A nanobody on a CBS domain protein: reading the interface one mutation at a time

The target is a CBS domain-containing protein from an unclassified member of the Bacillota. The binder is a nanobody, a single antibody domain that grips with three loops: CDR1, CDR2 and CDR3. Residues are numbered straight along each chain.

Target: MSTAKDIMNKPAISVTEDHTLREVLEILAEQRFSGMPVVNAEGKVVGIISDTDIIRYSQQLNVVPLSNLSGWISPYAEISDMASMKKGFELLHETKVSEVMTRKVYSVQEDTSTSKIAQLMSRRNINRVPVIDSAGKLVGIVTRSDLIQCMTNE

Starting binder: QVQLQESGGGLVQAGDSLRLSCAASGRTSSLLGMGWFRQAPGKEREFVAGITLIGGRTHYADFVKGRFTISRDNVKNTVYLQMNSLKPEDTAVYYCAASTILSDNFANVPLFYWGQGTQVTVSS

Here is the predicted structure of the unmutated complex.
């Protein structure tokens, strides 16, 4: 009977909510993560920041891939589009994690069974869940890969 | 596993400067913050300074402002604490610590990796 404590990755990679999306993007790219927990100054989980959150927010800032511009010919339109994209990237990079993160976090405790974790991941269509202690502090993270690896080793 | 090795401690006189180093080795790619704590005899360990390993943000305990500077060399996986204008009150064991939390302020968060400490003694 395995629990979150038995399979979780420790220590969990996370950010505090007063950092910027530039720093988050760097971590997600380097670690090849789709998201990570957000903690407050006491180490308690207060959110999750994901590539989905960032992509959704970037669309509101008019930051889009340049692929849609390949068939459009205008020096002034192209310069304006690049300037708008640069301004959007700058604003995105300066945005605080707390402004973009998902605040409804589905966490589990160290003694939560792997069966319940799998059900939670499936029911909420999530790939990662923070593991917290009784005080709400982040102690680890469980991914879908961790669950699959647990199944193959047991 | 991450191993932290402090160096640079010693005995100095009041007013002197000293530079502490902390080299991280092992699985360091997940480290996002490092910092210094100190513990004087009979006192609780206290936060001194922290730095983010991405972005280079720094935070200092109030008692340190203006005298100590934390810096990093990401290529060497090393963090430094430059301590100037040392006072006898700065006498303590200085501990390096590291975290997978992107933060420069570790006063209230658990840290996962600790060095064994280096003694700093400041005589009057």
């Amino acid at each position: 009977m395995s629990t979150a404590k038995d399979i979780m990755n420790k220590p969990a990679i996370s950010v505090t909510e007063d950092h910027t999306l530039r720093e988050v993007l760097e971590i997600l790219a380097e670690q090849r993560f789709s998201g990570m927990p957000v903690v407050n100054a006491e180490g308690k989980v207060v959110g999750i920041i994901s590539d989905t959150d960032i992509i959704r927010y970037s669309q509101q800032l008019n930051v889009v891939p340049l692929s849609n511009l390949s068939g459009w010919i205008s020096p002034y339109a192209e310069i304006s589009d690049m300037a708008s994209m640069k301004k959007g990237f700058e604003l995105l990079h300066e945005t605080k994690v707390s402004e973009v993160m998902t605040r409804k976090v589905y966490s589990v405790q160290e003694d939560t069974s792997t069966s319940k974790i799998a059900q939670l991941m499936s029911r909420r269509n999530i790939n990662r869940v923070p593991v917290i202690d009784s005080a709400g502090k982040l102690v680890g993270i469980v991914t879908r890969s961790d669950l699959i690896q647990c199944m193959t080793n047991e | 596993q991450v191993q932290l090795q402090e160096s640079g401690g010693g005995l100095v006189q009041a007013g002197d400067s000293l530079r502490l180093s902390c080299a991280a080795s092992g699985r360091t790619s997940s480290l996002l913050g490092m910092g210094w704590f100190r513990q004087a005899p009979g006192k609780e360990r206290e936060f001194v300074a922290g730095i983010t390993l991405i972005g280079g943000r720094t935070h200092y305990a109030d008692f340190v402002k203006g005298r100590f500077t934390i810096s990093r060399d990401n290529v060497k996986n090393t963090v430094y604490l430059q301590m100037n204008s040392l006072k006898p009150e700065d006498t303590a064991v200085y501990y390096c610590a590291a975290s997978t939390i992107l933060s420069d302020n570790f006063a209230n968060v658990p840290l996962f990796y600790w060095g064994q400490g280096t003694q700093v003694t400041v005589s009057s």

On the target, the site joins a loop running from P11 to H19, a helix carrying E23, E26, I27, E30 and Q31, and a further patch around V39, A41 and E42. It mixes greasy spots (P11, I13, I27, V39) with a good deal of negative charge. In the starting design, the binder's CDR3 lies along the P11–H19 loop, with L102 at its center, while CDR1 and CDR2 cover the helix.

Structures and effects alike come from a structure prediction model, not from measurements, and real binding may differ. Each design below is built on the best design so far and compared with it.

1. Q: Would the L102V, N108Q variant hurt the binder's grip on the target?
A: Yes, it is predicted to weaken binding by a large margin, so the start remains the best design so far. L102 in CDR3 nestles among the target's V15, H19, E23 and I27, and its backbone pairs with S14 and T16. N108, also in CDR3, rests on E42. With both mutations, the model can't place either residue reliably. Valine is smaller than leucine and may fill that central spot less well, but the pair can't be separated.

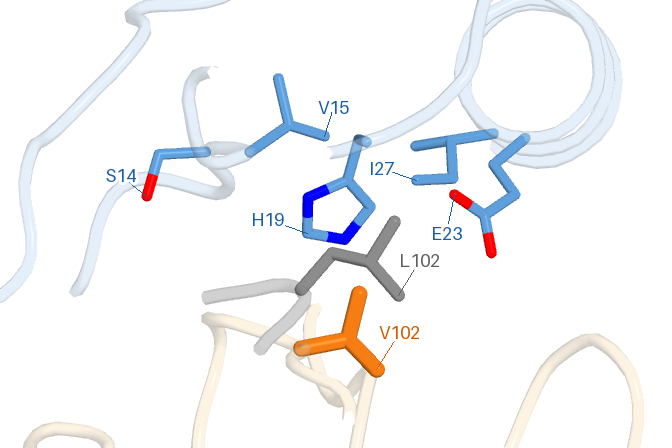
L102V in close-up, with the old side chain in gray, the new one in orange and the target's S14, V15, H19, E23 and I27 in blue. Here and below, any dashes link polar atoms that lie close in one sampled model; the text counts only contacts that most of the models share.

2. Q: Would T52E strengthen how the binder grips the target?
A: No, it is expected to weaken the grip badly, and the mutation is dropped. T52 sits in CDR2, where it only grazes the target's H19. Its glutamate replacement has no dependable position. A likely reason is charge: the nearby target surface already holds D18 and E23, so another negative group is poorly matched.

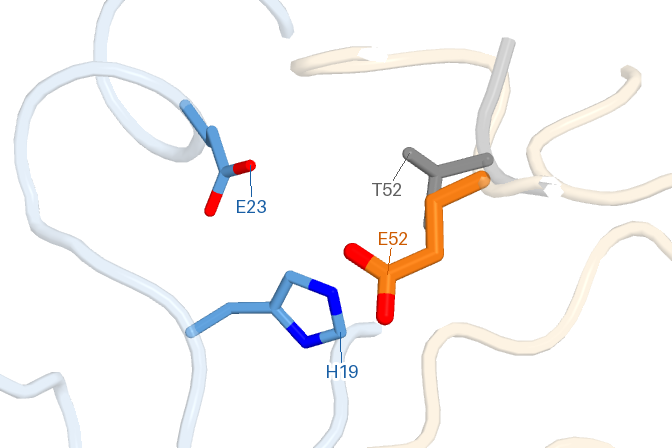
T52E laid onto the earlier design's pose, near the target's H19 and E23.

3. Q: If you can, please tell me: with the T100A, F112Y variant, does the binder become less sticky toward the target?
A: Yes, it is predicted to be less sticky, and the best design so far stands. T100 in CDR3 lies against the target's P11 and I13, its side chain hydrogen-bonds to the backbone of A12, and its backbone pairs with S14. F112, later in CDR3, also leans on P11. Neither replacement is placed with any certainty. Alanine offers less surface to P11 and I13, which may contribute, but F112Y could matter too.

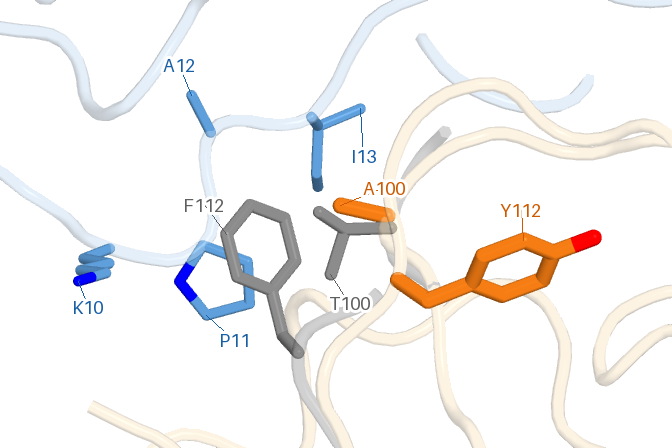
T100A and F112Y beside the target's K10, P11, A12 and I13.

4. Q: Is the F112H variant worth pursuing for binding?
A: Yes, it is predicted to bind better, and H112 is carried forward. Phenylalanine and histidine both rest against the target's P11, so the listed contact is the same before and after. Histidine is smaller and more polar while still aromatic, but the contacts themselves don't explain the gain.

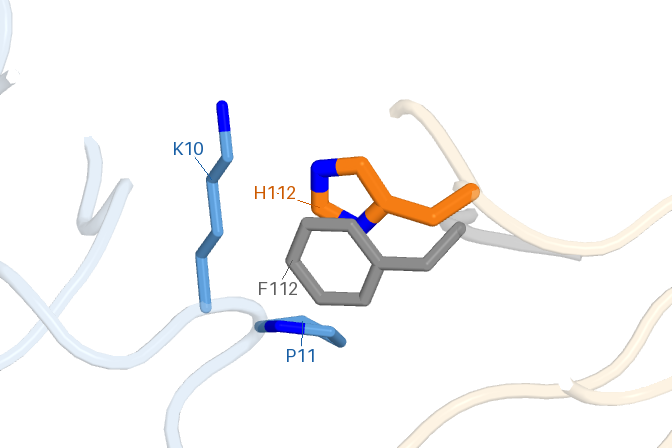
F112H beside the target's K10 and P11.

5. Q: Would the I54Q variant hurt the binder's grip on the target?
A: Yes, a large loss of binding is predicted, so I54 stays. This CDR2 residue covers the target's I27 and the neighboring E23 and E26 on the helix. Glutamine's position there is uncertain in the model. Its polar end is probably a poor trade for a greasy side chain that sits against I27.

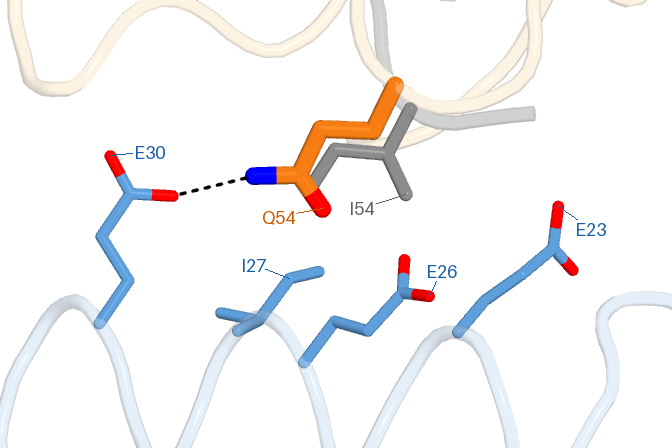
I54Q over the target's helix residues E23, E26, I27 and E30.

6. Q: Would T100L strengthen how the binder grips the target?
A: No, the grip is expected to become much weaker, and T100 is kept. Threonine touches the target's P11 and I13, and hydrogen-bonds to A12 through its side chain and to S14 through its backbone. The model finds no trustworthy placement for leucine. Its larger side chain may simply be too bulky for this spot.

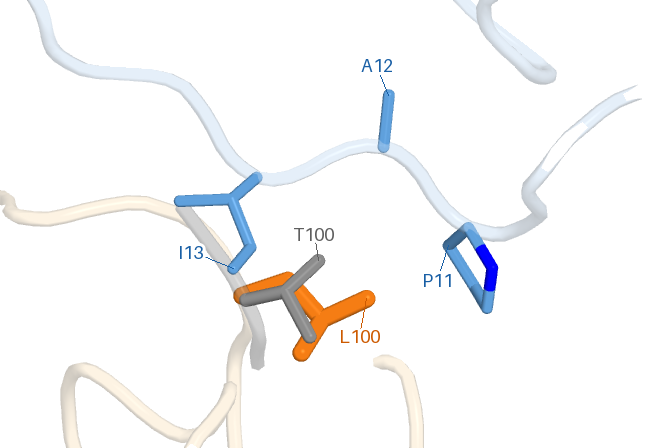
T100L beside the target's P11, A12 and I13.

7. Q: If you can, please tell me: with the I101Q variant, does the binder become less sticky toward the target?
A: Yes, much less sticky, according to the prediction, and the mutation is not kept. I101 in CDR3 brushes lightly against the target's S14, T16 and V39. Glutamine's contacts can't be read with confidence. Placing a polar side chain near greasy V39 is a plausible cost.

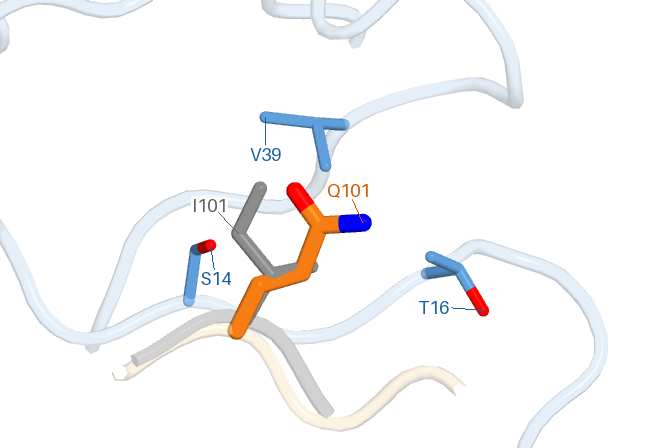
I101Q near the target's S14, T16 and V39.

8. Q: Is the I101F, N108F variant worth pursuing for binding?
A: No, it is predicted to bind far worse, and the best design so far is unchanged. I101 has its light touch on S14, T16 and V39, while N108 rests on the target's E42. Neither phenylalanine settles into a clear position. Both are much larger than what they replace, so crowding is possible, though the design can't say at which position.

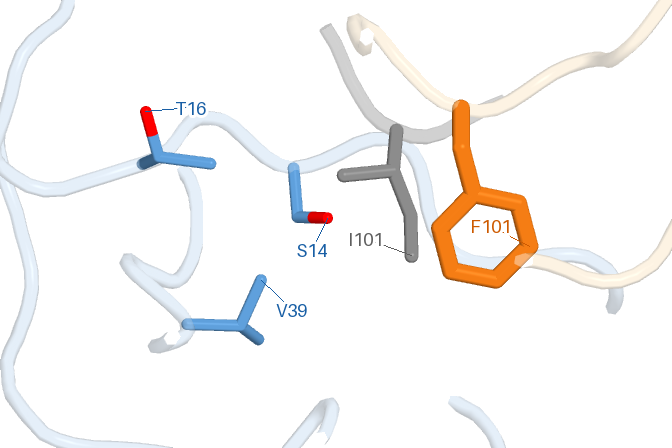
I101F near the target's S14, T16 and V39.

9. Q: Would the T100V, N108T variant hurt the binder's grip on the target?
A: No, it is predicted to improve it, and both mutations are carried forward. V100 stays against the target's P11 and I13 and keeps its backbone pairing with S14, but gives up the side-chain hydrogen bond to A12. T108 swaps contact with E42 for a side-chain hydrogen bond to the backbone of A41. Elsewhere, the binder's I101 now rests on V39, and R57 shifts its salt bridge from D18 to E23. The binder's D104 ends up near D18, a clash of like charges. The gain belongs to the pair.

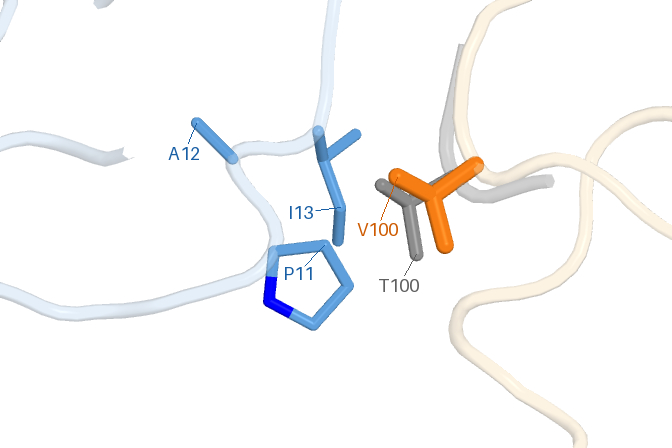
T100V beside the target's P11, A12 and I13.

10. Q: Would S29K, D104K strengthen how the binder grips the target?
A: Yes, stronger binding is predicted, and both lysines join the best design so far. In CDR1, S29 has only a backbone hydrogen bond to the target's Q31. K29 keeps it, lies along E30 and Q31, and adds a side-chain hydrogen bond to the backbone of E30. In CDR3, K104 replaces a negative charge near D18 with a positive one, touches D18 and H19, and bonds to D18's backbone, although it also sits near the target's K96. Positive charge suits this acidic surface, which probably helps, but the lysines arrive together.

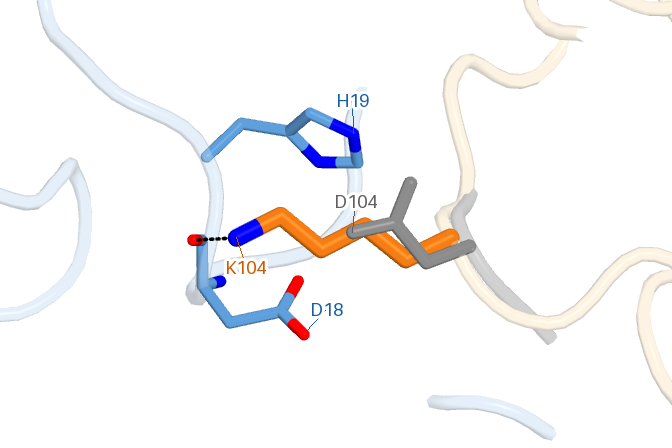
D104K beside the target's D18 and H19.

11. Q: If you can, please tell me: with the V100T variant, does the binder become less sticky toward the target?
A: Yes, less sticky, by prediction, so V100 stays. Threonine holds the same place against the target's P11 and I13, keeps the backbone pairing with S14 and regains the side-chain hydrogen bond to A12. T108 also bonds to A41 again. On contacts alone this looks like a gain, so they don't explain the loss. Perhaps valine's greasier surface suits P11 and I13 better.

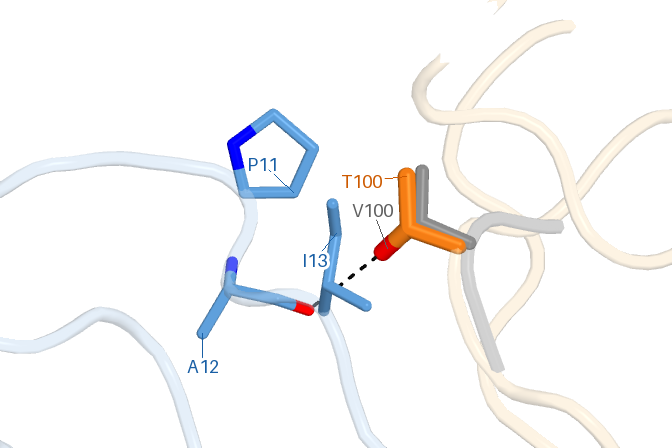
V100T beside the target's P11, A12 and I13.

12. Q: Is the V100T, T108N variant worth pursuing for binding?
A: No, it is predicted to bind much worse, and neither mutation is kept. T100 makes the same contacts as in the previous design, including the bond to A12. At 108, threonine only skims the target's A41, and asparagine does little more, grazing A41 and E42. The drop is larger than for V100T alone, which hints that N108 adds to the harm, though the contacts don't show how.

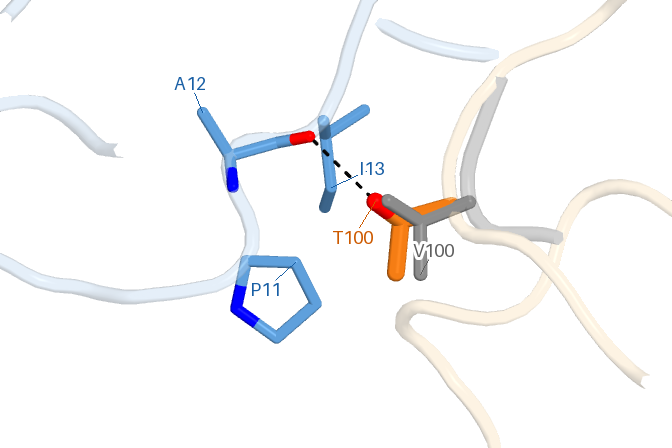
V100T, from the design that also carries T108N, beside the target's P11, A12 and I13.

13. Q: Would the I101K, S103N variant hurt the binder's grip on the target?
A: Yes, binding is expected to weaken greatly, and the best design so far holds. I101 now rests on the target's V39, while S103 in CDR3 lightly meets T16 and H19. The model is unsure where either new side chain goes. A charged lysine is a poor match for greasy V39, but S103N may share the blame.

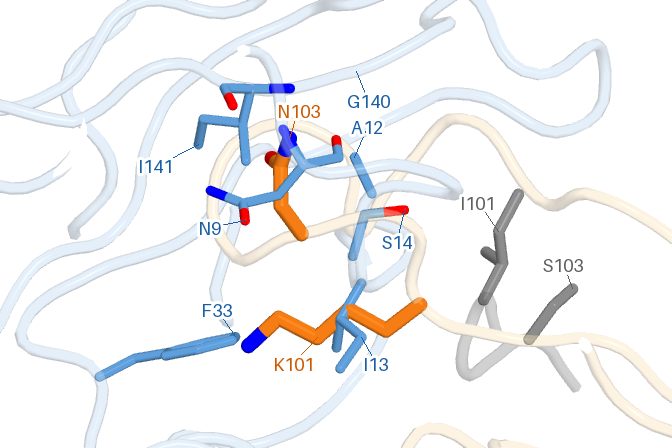
I101K and S103N laid onto the earlier design's pose, with the target's N9, A12, I13, S14, F33, G140 and I141.

14. Q: Would L102I, H112Y strengthen how the binder grips the target?
A: No, the predicted grip is far weaker, and both mutations are dropped. L102 still holds the center, against the target's V15, H19, E23 and I27, and H112 still rests on P11. Neither replacement can be located reliably. Isoleucine is as greasy as leucine, so a loss of greasiness is not the obvious cause, and the result can't be assigned to either mutation.

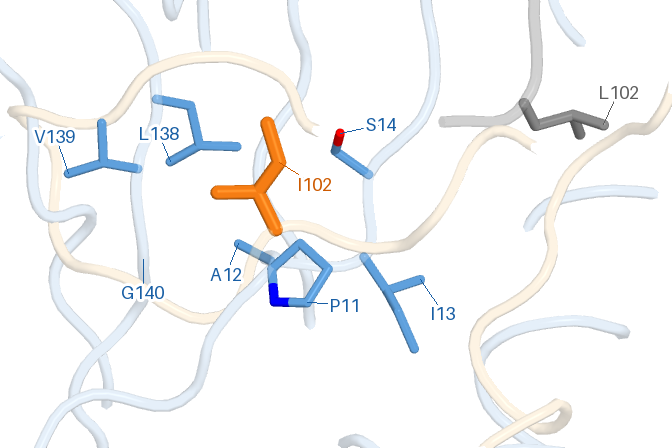
L102I laid onto the earlier design's pose, with the target's P11, A12, I13, S14, L138, V139 and G140.

15. Q: If you can, please tell me: with the R57Y variant, does the binder become less sticky toward the target?
A: No, it is predicted to become stickier, and Y57 is carried forward. R57 in CDR2 forms a salt bridge with the target's E23. Y57 gives that up and makes no lasting contact of its own. Meanwhile T108 regains its side-chain hydrogen bond to the backbone of A41, and K104 lets go of D18. The contacts leave the improvement largely unexplained.

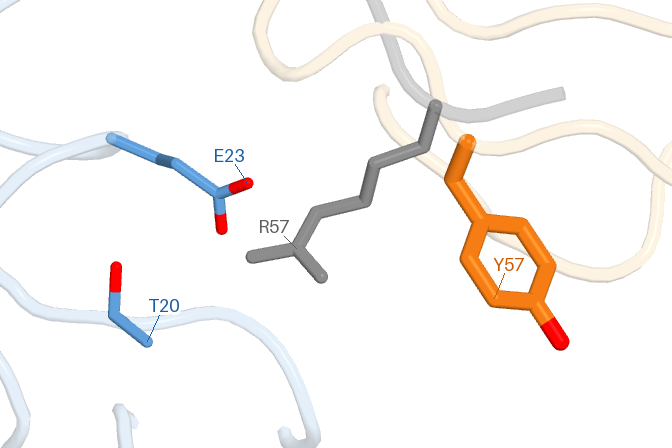
R57Y near the target's T20 and E23.

16. Q: Is the I54L, V100I variant worth pursuing for binding?
A: No, much worse binding is predicted, so I54 and V100 remain. L54 keeps the target's E23 and I27 but loses E26. I100 still touches P11 and I13, adds A12, and keeps its backbone pairing with S14. These are small shifts for so large a drop. Isoleucine's extra bulk at 100 may crowd the loop, but I54L could be equally responsible.

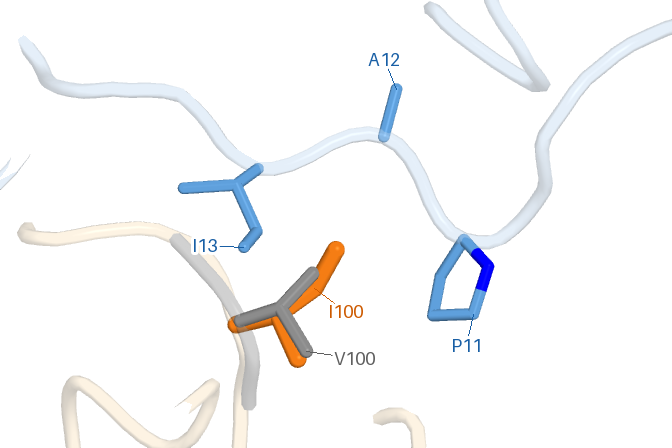
V100I beside the target's P11, A12 and I13.

17. Q: Would the I101Y, S103Q variant hurt the binder's grip on the target?
A: Yes, it is predicted to weaken binding severely, and the best design so far stays as it is. I101 rests on the target's V39, and S103 skims T16 and H19. Both replacements are larger, and the model can't position either with assurance. Excess size is a reasonable suspicion, shared between them.

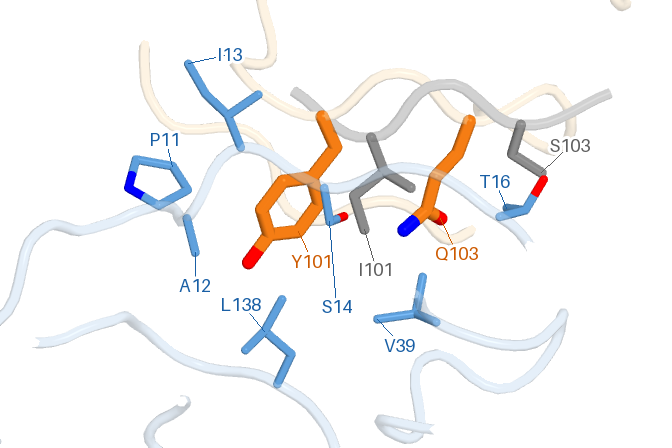
I101Y and S103Q near the target's P11, A12, I13, S14, T16, V39 and L138.

18. Q: Would I54Y, I101Q strengthen how the binder grips the target?
A: No, a weaker grip is predicted, and neither mutation is kept. Y54 stays on the target's E26 and I27 but loses E23. Q101 keeps V39 and gains a hydrogen bond to S14. Elsewhere, T108 loses its bond to A41, and the binder's P110 loses its contact with G43. The new bond evidently doesn't make up for the rest, though the share of each mutation is unknown.

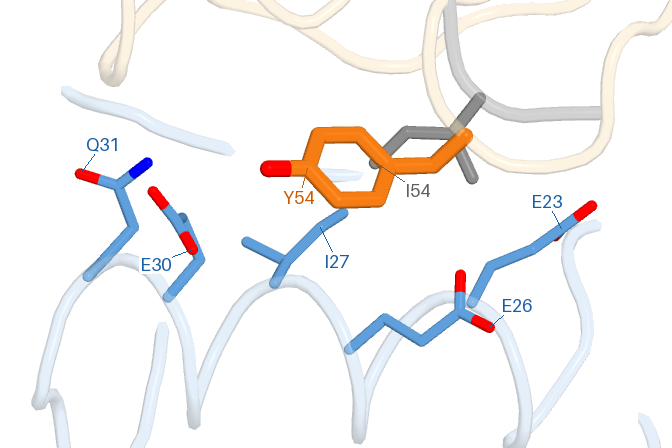
I54Y over the target's E23, E26, I27, E30 and Q31.

The best design overall is therefore the one that added R57Y. It carries S29K, R57Y, T100V, D104K, N108T and F112H, and is predicted to bind far better than the start.

Final binder: QVQLQESGGGLVQAGDSLRLSCAASGRTKSLLGMGWFRQAPGKEREFVAGITLIGGYTHYADFVKGRFTISRDNVKNTVYLQMNSLKPEDTAVYYCAASVILSKNFATVPLHYWGQGTQVTVSS

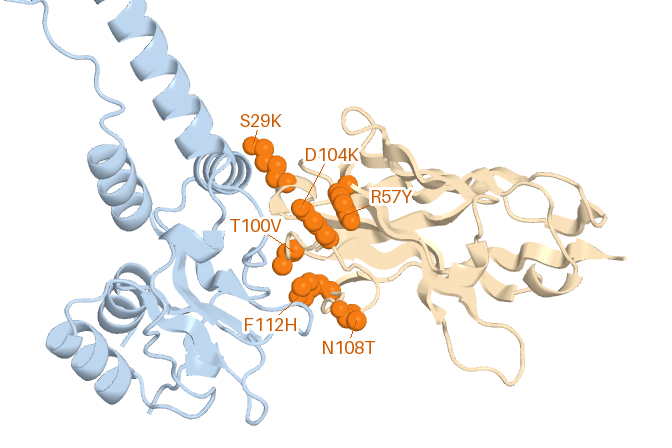
The whole final complex, with the target in pale blue, the binder in pale orange and the side chains that differ from the start as orange spheres.

What this target wants from a binder

The predictions favor a snug, greasy core. At 102, leucine sits between the target's loop and helix; valine and isoleucine both came with large losses, though each was paired with another mutation. At 54, isoleucine covers I27: glutamine fails on its own, and leucine and tyrosine fail in pairs. At 101, isoleucine suits V39, while glutamine alone, and larger or charged side chains in pairs, fare worse.

Position 100 favors a compact, greasy side chain against P11 and I13. Valine is preferred to threonine in the later design, and leucine fails in the starting one.

Around the core, lysines at 29 and 104 suit the acidic surface near E30 and D18, though they were only tested together. Threonine at 108 can reach A41's backbone, and histidine at 112 is favored over phenylalanine against P11. An arginine at 57 seems dispensable, despite its salt bridge.

What to avoid is extra negative charge near D18 and E23, polar or charged groups facing V39, and added bulk at 100. A new hydrogen bond is no guarantee of a better prediction: threonine at 100 gains one and still loses ground.